Target, a polyketide cyclase from the Terrabacteria group (possibly one domain of the protein): MLTWERSAQAVSSAPPERVWAVLTDGRRWSQWNAGVQWIEIEGPLAPGTLLTMKPKGAPQTAFRIAAALPPHLLAFAVTFGPLATLEFRYELRPEGAQTAIVQTIGIGGPFAAPLLRKRAERIADAMPANLERLAARAAAPA

Starting design, an 87-residue helical minibinder: MSFFDDFLEDIYEVLEKYLKDPKKDYKIAIKFAKAAIEALKSMLKEAEKKEEDKKELEKMKKSIKKEIKKLKKQIKDIEKVMKEMEQ

Folding the sequences together gives this model.
């Protein structure tokens, strides 16, 4: 059960498939995401697959994919035993010729607030700018 | 610095906050410390499945087991203080 979450949105002139390609190109995440050096998806885009994330200035963290429905949904989460859970979700919604990109970060568990809330809030504050950069990168000519 | 070292810092920072509030947080401090022990046990199991370097695995296992012992001792110390305060 999530006890806190926040969302942000950006719009891209690119179709969902192009946004998806940028989103899932994990080694190049630093080109649009100011807080993350890279991610690595270590297998098929499916529930249970390991997703390793290397934040800038912090050690890497292993997430598991919770849902993947190309080109529209990527969600992944990490559970810190019985302490807390941290979840990310990216939704790519077609809107005419454009794509709405929605990111949601959430935390849950009995100790989520003292353990994760401050970090989750900092991540959430950065999401609008990161999503605008993702949208722009997906729209850029090849 | 490894993910394990960051995780430990977060755990001990939170535990210290609970202990600085002596009225109500001793019970929650124990619950937190017990949950942290279970999280460390889970990390140990994952390391045994995935770590290929036996030397690094043994270092990590020793470190995790040491921290579990420390947390168990802190739980006992907290329980002793609680009984002395509530009696």
């Amino acid at each position: 059960m999530l006890t806190w979450e926040r969302s942000a949105q950006a719009v891209s002139s690119a179709p969902p498939e192009r946004v998806w390609a940028v989103l899932t190109d994990g080694r190049r995440w630093s080109q649009w995401n100011a807080g993350v050096q890279w991610i690595e998806i270590e297998g098929p885009l499916a529930p249970g697959t390991l997703l390793t994330m290397k934040p800038k200035g912090a050690p890497q963290t292993a997430f598991r994919i919770a849902a993947a429905l190309p080109p529209h949904l990527l969600a992944f989460a990490v559970t810190f035993g019985p302490l807390a859970t941290l979840e990310f979700r990216y939704e790519l919604r077609p809107e005419g010729a454009q794509t709405a990109i929605v990111q949601t970060i959430g935390i849950g568990g009995p100790f989520a607030a003292p353990l994760l809330r401050k970090r989750a809030e900092r991540i959430a504050d950065a999401m609008p700018a990161n999503l605008e950069r993702l949208a722009a990168r997906a729209a850029a000519p090849a | 610095m490894s993910f394990f070292d960051d995780f430990l810092e977060d755990i001990y920072e939170v535990l210290e906050k609970y202990l600085k509030d002596p009225k109500k947080d001793y019970k929650i401090a124990i619950k937190f410390a017990k949950a942290a022990i279970e999280a460390l046990k889970s990390m140990l199991k994952e390391a045994e499945k995935k770590e290929e370097d036996k030397k690094e695995l043994e270092k990590m296992k020793k470190s995790i087991k040491k921290e579990i012992k420390k947390l168990k001792k802190q739980i006992k110390d907290i329980e002793k203080v609680m009984k002395e305060m509530e009696q």

The site on the target is largely hydrophobic. Strands supply L50, T61, A62, R64, F80 and L83; loops supply A58, P59, Q60, G81, P82 and F111; and P114, L115, K118 and R119 are helical. The binder meets this surface with its first two helices.

Every structure and outcome here is computed, not measured. Each variant is compared with the parent sequence, meaning the best design up to that point.

## Variant 1: I28->Y

Problem: Is I28->Y predicted to be beneficial, detrimental or neutral?

Solution: Detrimental. In the parent sequence, I28 on binder helix 2 rests against the target's F111. Tyrosine brings a larger ring and a polar tip, which may suit this spot less well, but the variant's placement is too uncertain to tell.

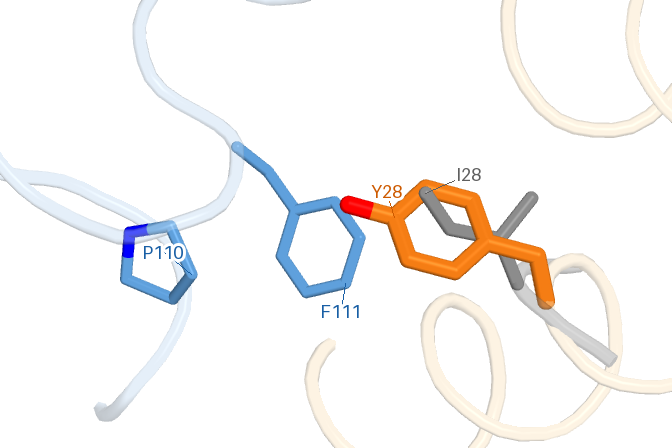
I28->Y beside target P110 and F111, with the old side chain gray, the new one orange and target residues blue. Here and below, any dashes link polar atoms that lie close in one sampled model; the text counts only contacts that most of the models share.

## Variant 2: Y18->A

Problem: Does Y18->A weaken or strengthen predicted binding?

Solution: It weakens it greatly. Y18, on binder helix 1, also lies against the target's F111, and with alanine no reliable binding arrangement emerges. A methyl group probably cannot replace the broad surface of the ring.

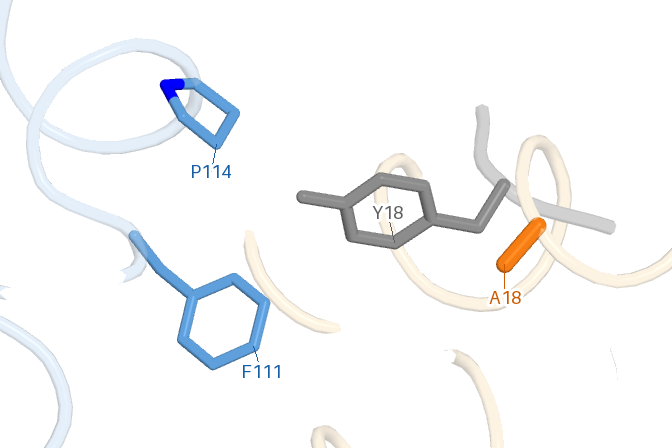
Y18->A beside target F111 and P114.

## Variant 3: F32->I

Problem: Is modelled binding preserved in the F32->I variant?

Solution: No, it is sharply reduced. F32 on binder helix 2 touches both L83 and F111 of the target, while the isoleucine variant cannot be placed with confidence. Both side chains are hydrophobic, so the ring's reach and flat shape likely matter.

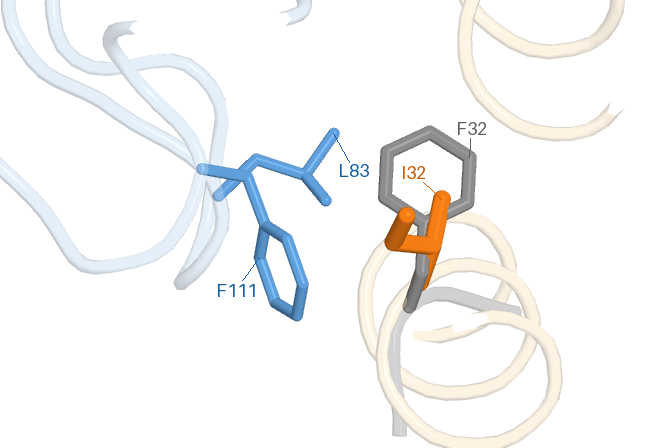
F32->I, laid onto the earlier design's pose, with target L83 and F111.

## Variant 4: Y18->F

Problem: Is predicted binding impaired by Y18->F?

Solution: Yes, though less than with alanine. Phenylalanine keeps the binder's contact with target F111 and lacks only the hydroxyl. That group seems to contribute something, but the contacts do not show what.

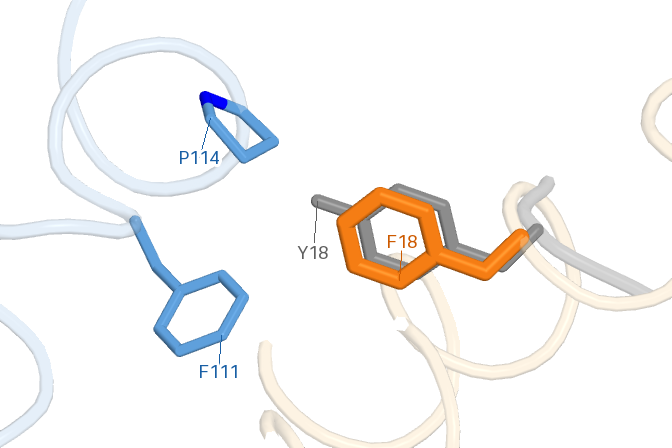
Y18->F beside target F111 and P114.

## Variant 5: A39->I

Problem: If A39->I were the only difference from the parent sequence, would predicted binding remain the same?

Solution: No, it would fall steeply. The small A39 on binder helix 2 sits against target F80 and L83. Isoleucine leaves the complex without a dependable arrangement, plausibly because a branched side chain holds the helix away from that surface.

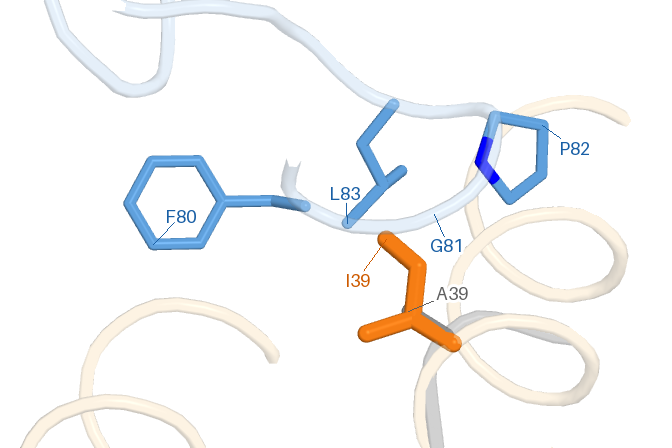
A39->I, laid onto the earlier design's pose, with target F80, G81, P82 and L83.

## Variant 6: K50->L

Problem: Which direction does predicted affinity move with K50->L?

Solution: Upward. K50 on binder helix 2 puts a positive charge near the target's positive R64. Leucine is neutral and only grazes that arginine, so relief of repulsion is the likely benefit. The edit joins the parent sequence.

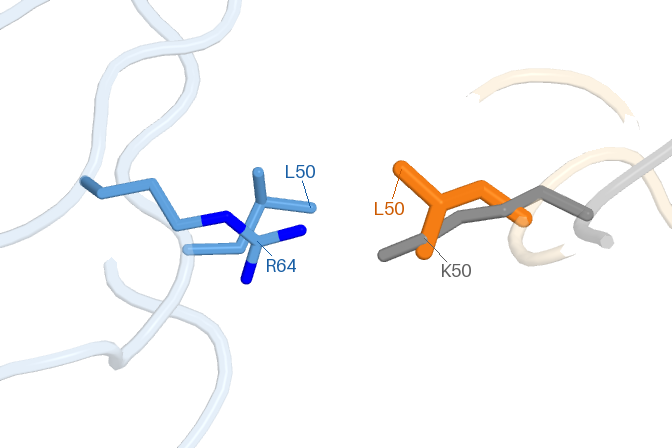
Binder edit K50->L beside target L50 and R64.

## Variant 7: I30->H

Problem: Is I30->H beneficial, detrimental or neutral for modelled binding?

Solution: Detrimental. Neither residue at this position on binder helix 2 makes lasting contact with the target, so the interface offers no explanation. Histidine may support the binder's own fold less well.

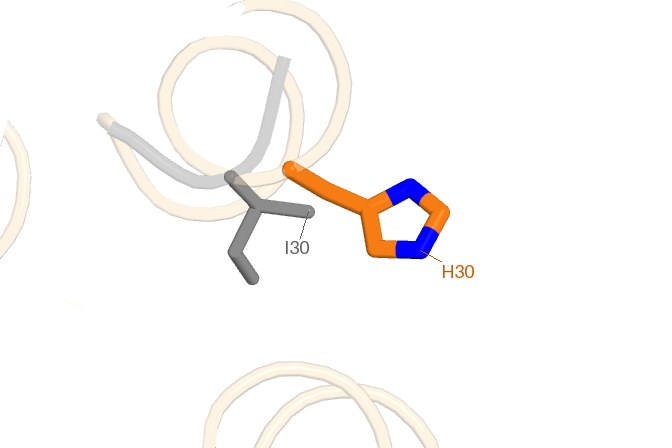
I30->H, with no target residue near enough to draw.

## Variant 8: D6->W

Problem: Is D6->W expected to weaken or strengthen binding?

Solution: Strengthen it. Aspartate on binder helix 1 touches only the target's P59, whereas tryptophan covers A58, P59 and R119. Its broad ring system suits both proline and the flank of an arginine, and the extra buried surface probably explains the gain. The parent sequence now carries K50->L + D6->W.

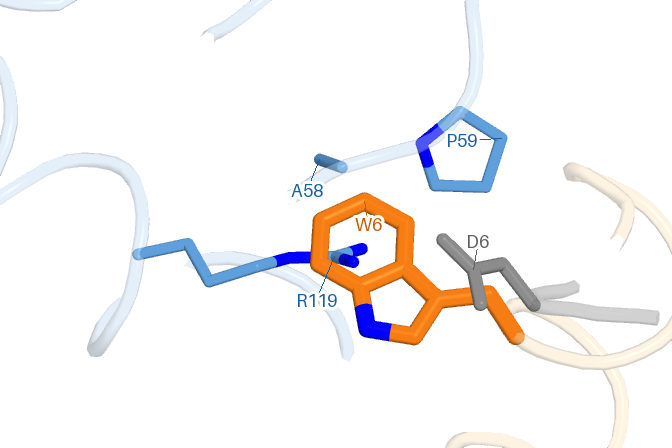
D6->W beside target A58, P59 and R119.

## Variant 9: Y18->R

Problem: Is predicted binding preserved in the Y18->R variant?

Solution: No, it is greatly reduced. Replacing the binder's ring next to target F111 with a flexible, charged side chain gives no trustworthy model of the complex. Together with the alanine and phenylalanine variants, this suggests that the position needs an aromatic ring, preferably tyrosine's.

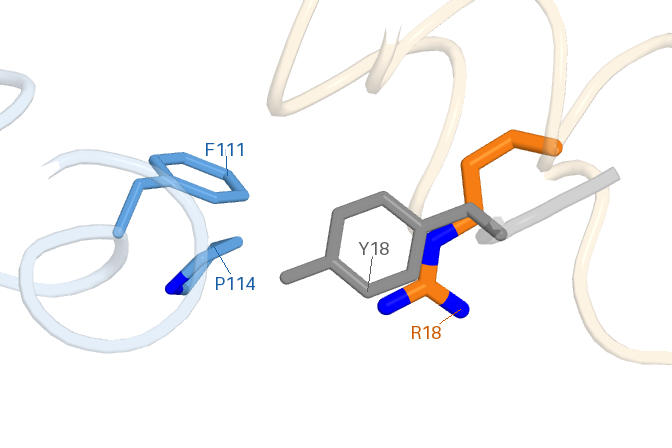
Y18->R beside target F111 and P114.

## Variant 10: V14->A

Problem: Is modelled binding impaired by V14->A?

Solution: Yes. Valine on binder helix 1 touches target P114 and L115, but alanine reaches only P114. Elsewhere, the binder's Y18 picks up P114, and the binder's L50 loses a contact with the target's L50. The smaller side chain probably leaves a hydrophobic patch underfilled.

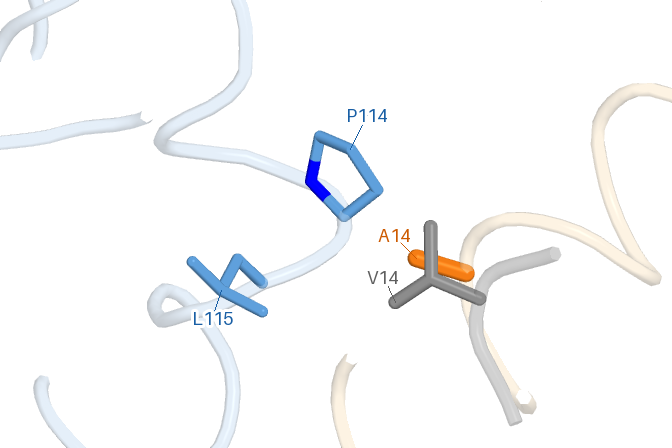
V14->A beside target P114 and L115.

## Variant 11: A35->V

Problem: With A35->V as the only change, would predicted binding remain the same?

Solution: No, it would drop sharply. A35 on binder helix 2 nestles among target P82, L83 and F111, and the valine variant finds no convincing placement. As at binder position 39 a turn away, there appears to be little room for a branched side chain.

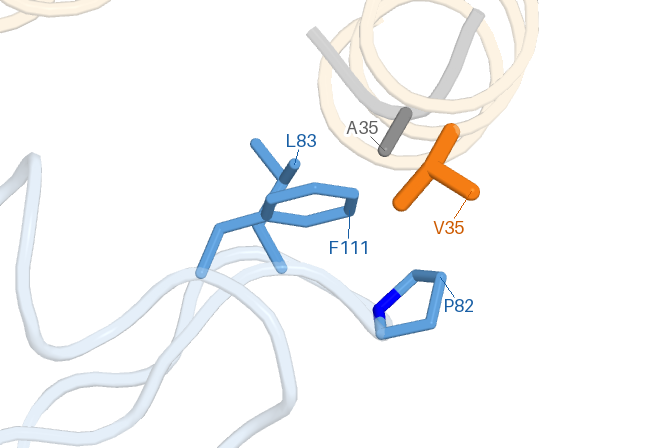
A35->V beside target P82, L83 and F111.

## Variant 12: I28->F

Problem: Which way does computed affinity move with I28->F?

Solution: Downward. Phenylalanine still touches target F111, but the binder's Y18 loses that same partner and its A39 loses target F80. The bigger ring seems to keep its own contact at the expense of others.

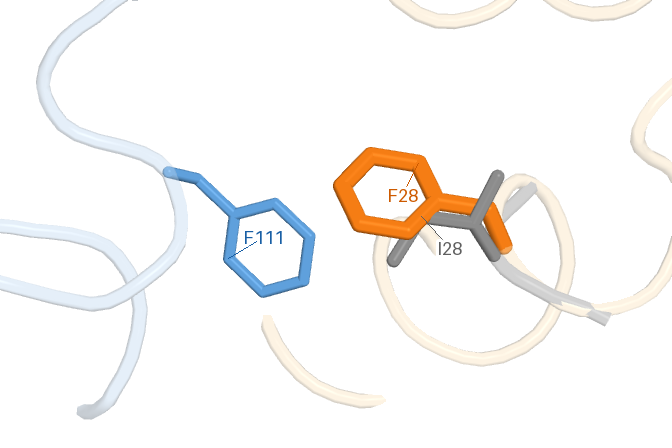
I28->F beside target F111.

## Variant 13: I68->S

Problem: Is I68->S predicted to be beneficial, detrimental or neutral?

Solution: Beneficial. Position 68 lies on binder helix 3 and has no persistent target contact as isoleucine or serine. Binder A39 even loses its contact with target F80, so the contacts do not account for the gain. A subtle shift in how the helices pack is one possibility. The edit is carried forward alongside K50->L + D6->W.

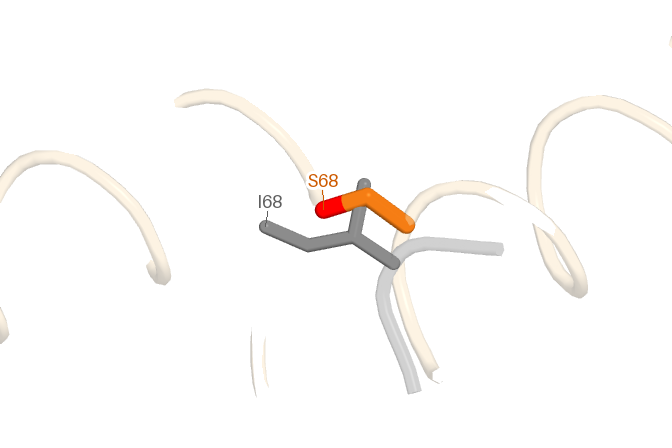
I68->S, with no target residue near enough to draw.

## Variant 14: V14->T

Problem: Does V14->T weaken or strengthen modelled binding?

Solution: It weakens it. Threonine resembles the binder's valine in shape but trades a methyl for a hydroxyl. Like alanine, it keeps target P114 and loses L115, suggesting that this spot needs both the size and the nonpolar surface of valine.

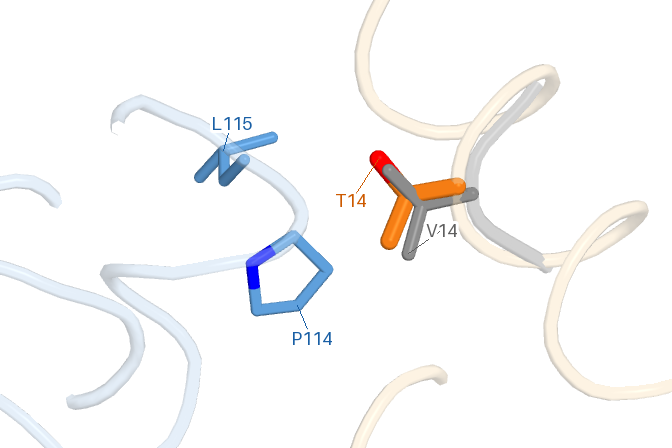
V14->T beside target P114 and L115.

## Variant 15: I28->Y

Problem: On the current parent sequence, is predicted binding preserved with I28->Y?

Solution: No, it is reduced again. This time tyrosine can be placed, touching target F111 and hydrogen bonding to the backbone of target P110. The binder's K17 also moves clear of the like-charged target K118. However, binder Y18 trades F111 for P114. Phenylalanine at position 28 breaks the same Y18 contact, so a ring here probably competes with Y18, at a cost the hydrogen bond does not repay.

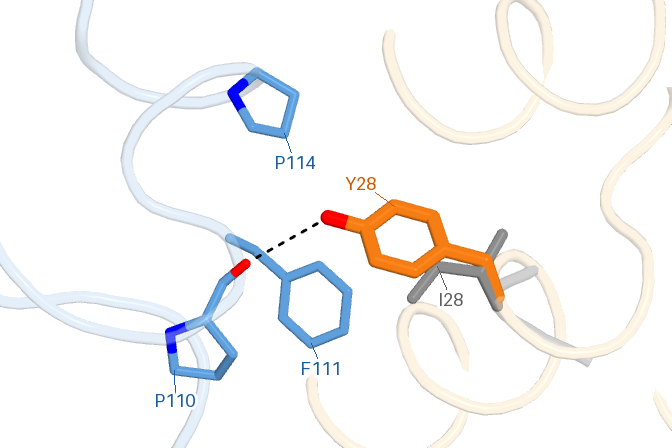
I28->Y beside target P110, F111 and P114.

## Variant 16: D10->E

Problem: Is predicted binding impaired by D10->E?

Solution: No, it is preserved. Either acid on binder helix 1 forms a salt bridge with target R119, so the extra length appears tolerable. Binder I28 loses its contact with target F111 without an evident penalty. The parent sequence keeps D10.

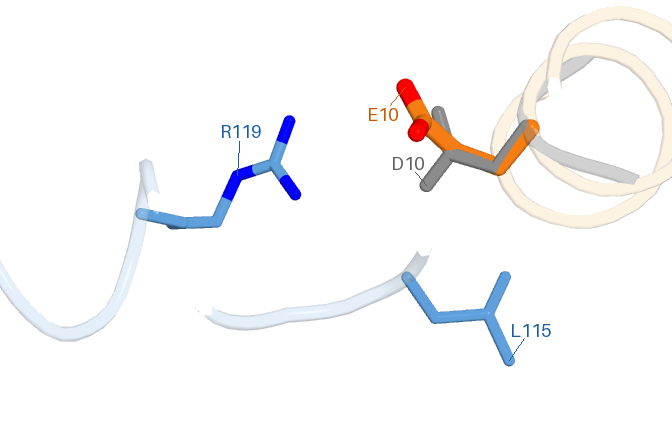
D10->E beside target L115 and R119.

## Variant 17: E9->K

Problem: If only E9->K were changed, would modelled binding remain the same?

Solution: Yes, about the same. The edit reverses a charge on binder helix 1, but neither side chain engages the target consistently, which likely explains the indifference. The parent sequence keeps E9.

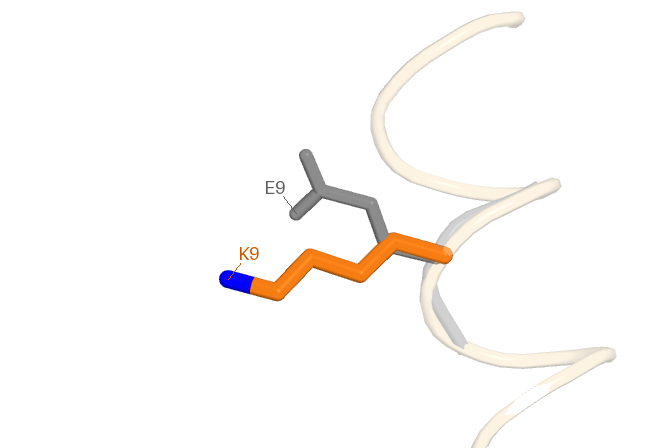
E9->K, with no target residue near enough to draw.

## Variant 18: E51->G

Problem: Which direction does predicted affinity move with E51->G?

Solution: It essentially stays put. Position 51 is in a binder loop, where glycine's flexibility is often tolerated, and neither residue holds a target contact. Binder I28 again slips off target F111 at no clear cost. The edit is not kept.

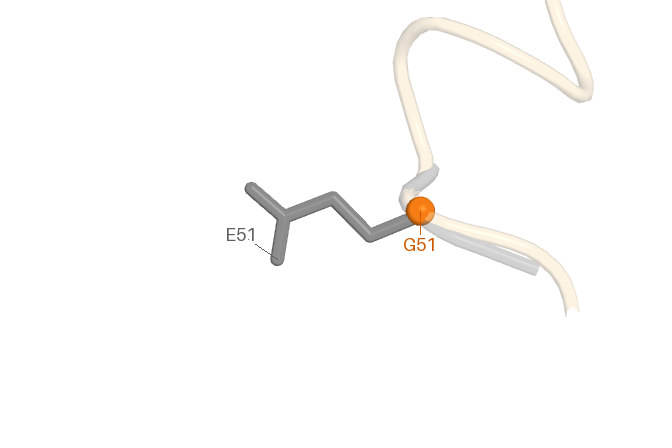
E51->G, with no target residue near enough to draw.

## Variant 19: W6->S

Problem: Is W6->S beneficial, detrimental or neutral for predicted binding?

Solution: Detrimental. The binder's tryptophan spans target A58, P59 and R119, while serine merely brushes P59. Both small polar residues seen here, aspartate and serine, fare worse than tryptophan, supporting the idea that coverage is what counts. W6 stays.

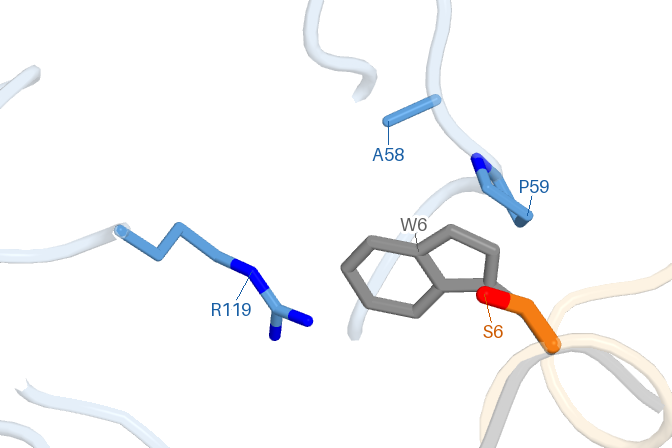
W6->S beside target A58, P59 and R119.

## What this target wants

The best design carries D6->W + K50->L + I68->S. It is predicted to bind far better than the starting design, with a confidently modelled interface.

Final sequence: MSFFDWFLEDIYEVLEKYLKDPKKDYKIAIKFAKAAIEALKSMLKEAEKLEEDKKELEKMKKSIKKESKKLKKQIKDIEKVMKEMEQ

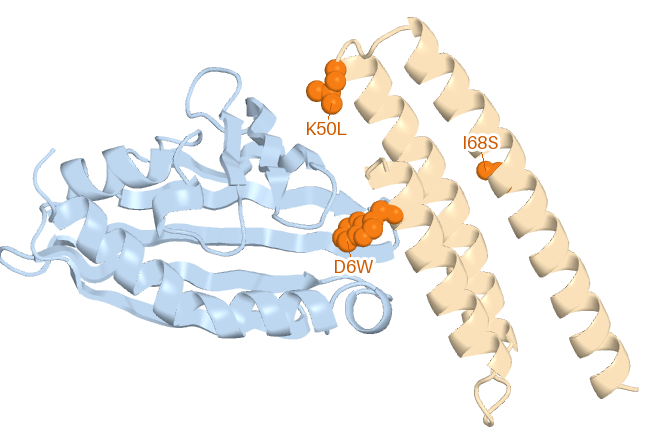
The whole final complex, with the target pale blue, the binder pale orange and side chains that differ from the start shown as orange spheres.

The predictions favor a closely fitted hydrophobic face around the target's L83 and F111. On the binder, that means tyrosine at 18, phenylalanine at 32 and isoleucine rather than a ring at 28. Alanines at 35 and 39 appear to let helix 2 lie close, while valine at 14 covers target P114 and L115. Binder F3 and F7 add contacts with target F80, and E38 touches target P82, though none of these three is varied.

Around the target's arginines, the models favor a broad aromatic at binder position 6, over A58, P59 and R119, and accept either acid at 10 to pair with R119. Near target R64, they prefer leucine to lysine at binder position 50. In the final model, that leucine touches the target's L50, and binder E46 forms a salt bridge with R64. Away from the interface, serine is favored at 68 and isoleucine over histidine at 30, for reasons the contacts leave open.

The predictions argue against adding bulk at binder positions 28, 35 and 39, removing the rings at 6, 18 and 32, making 14 smaller or more polar, and placing a positive charge beside the target's R64.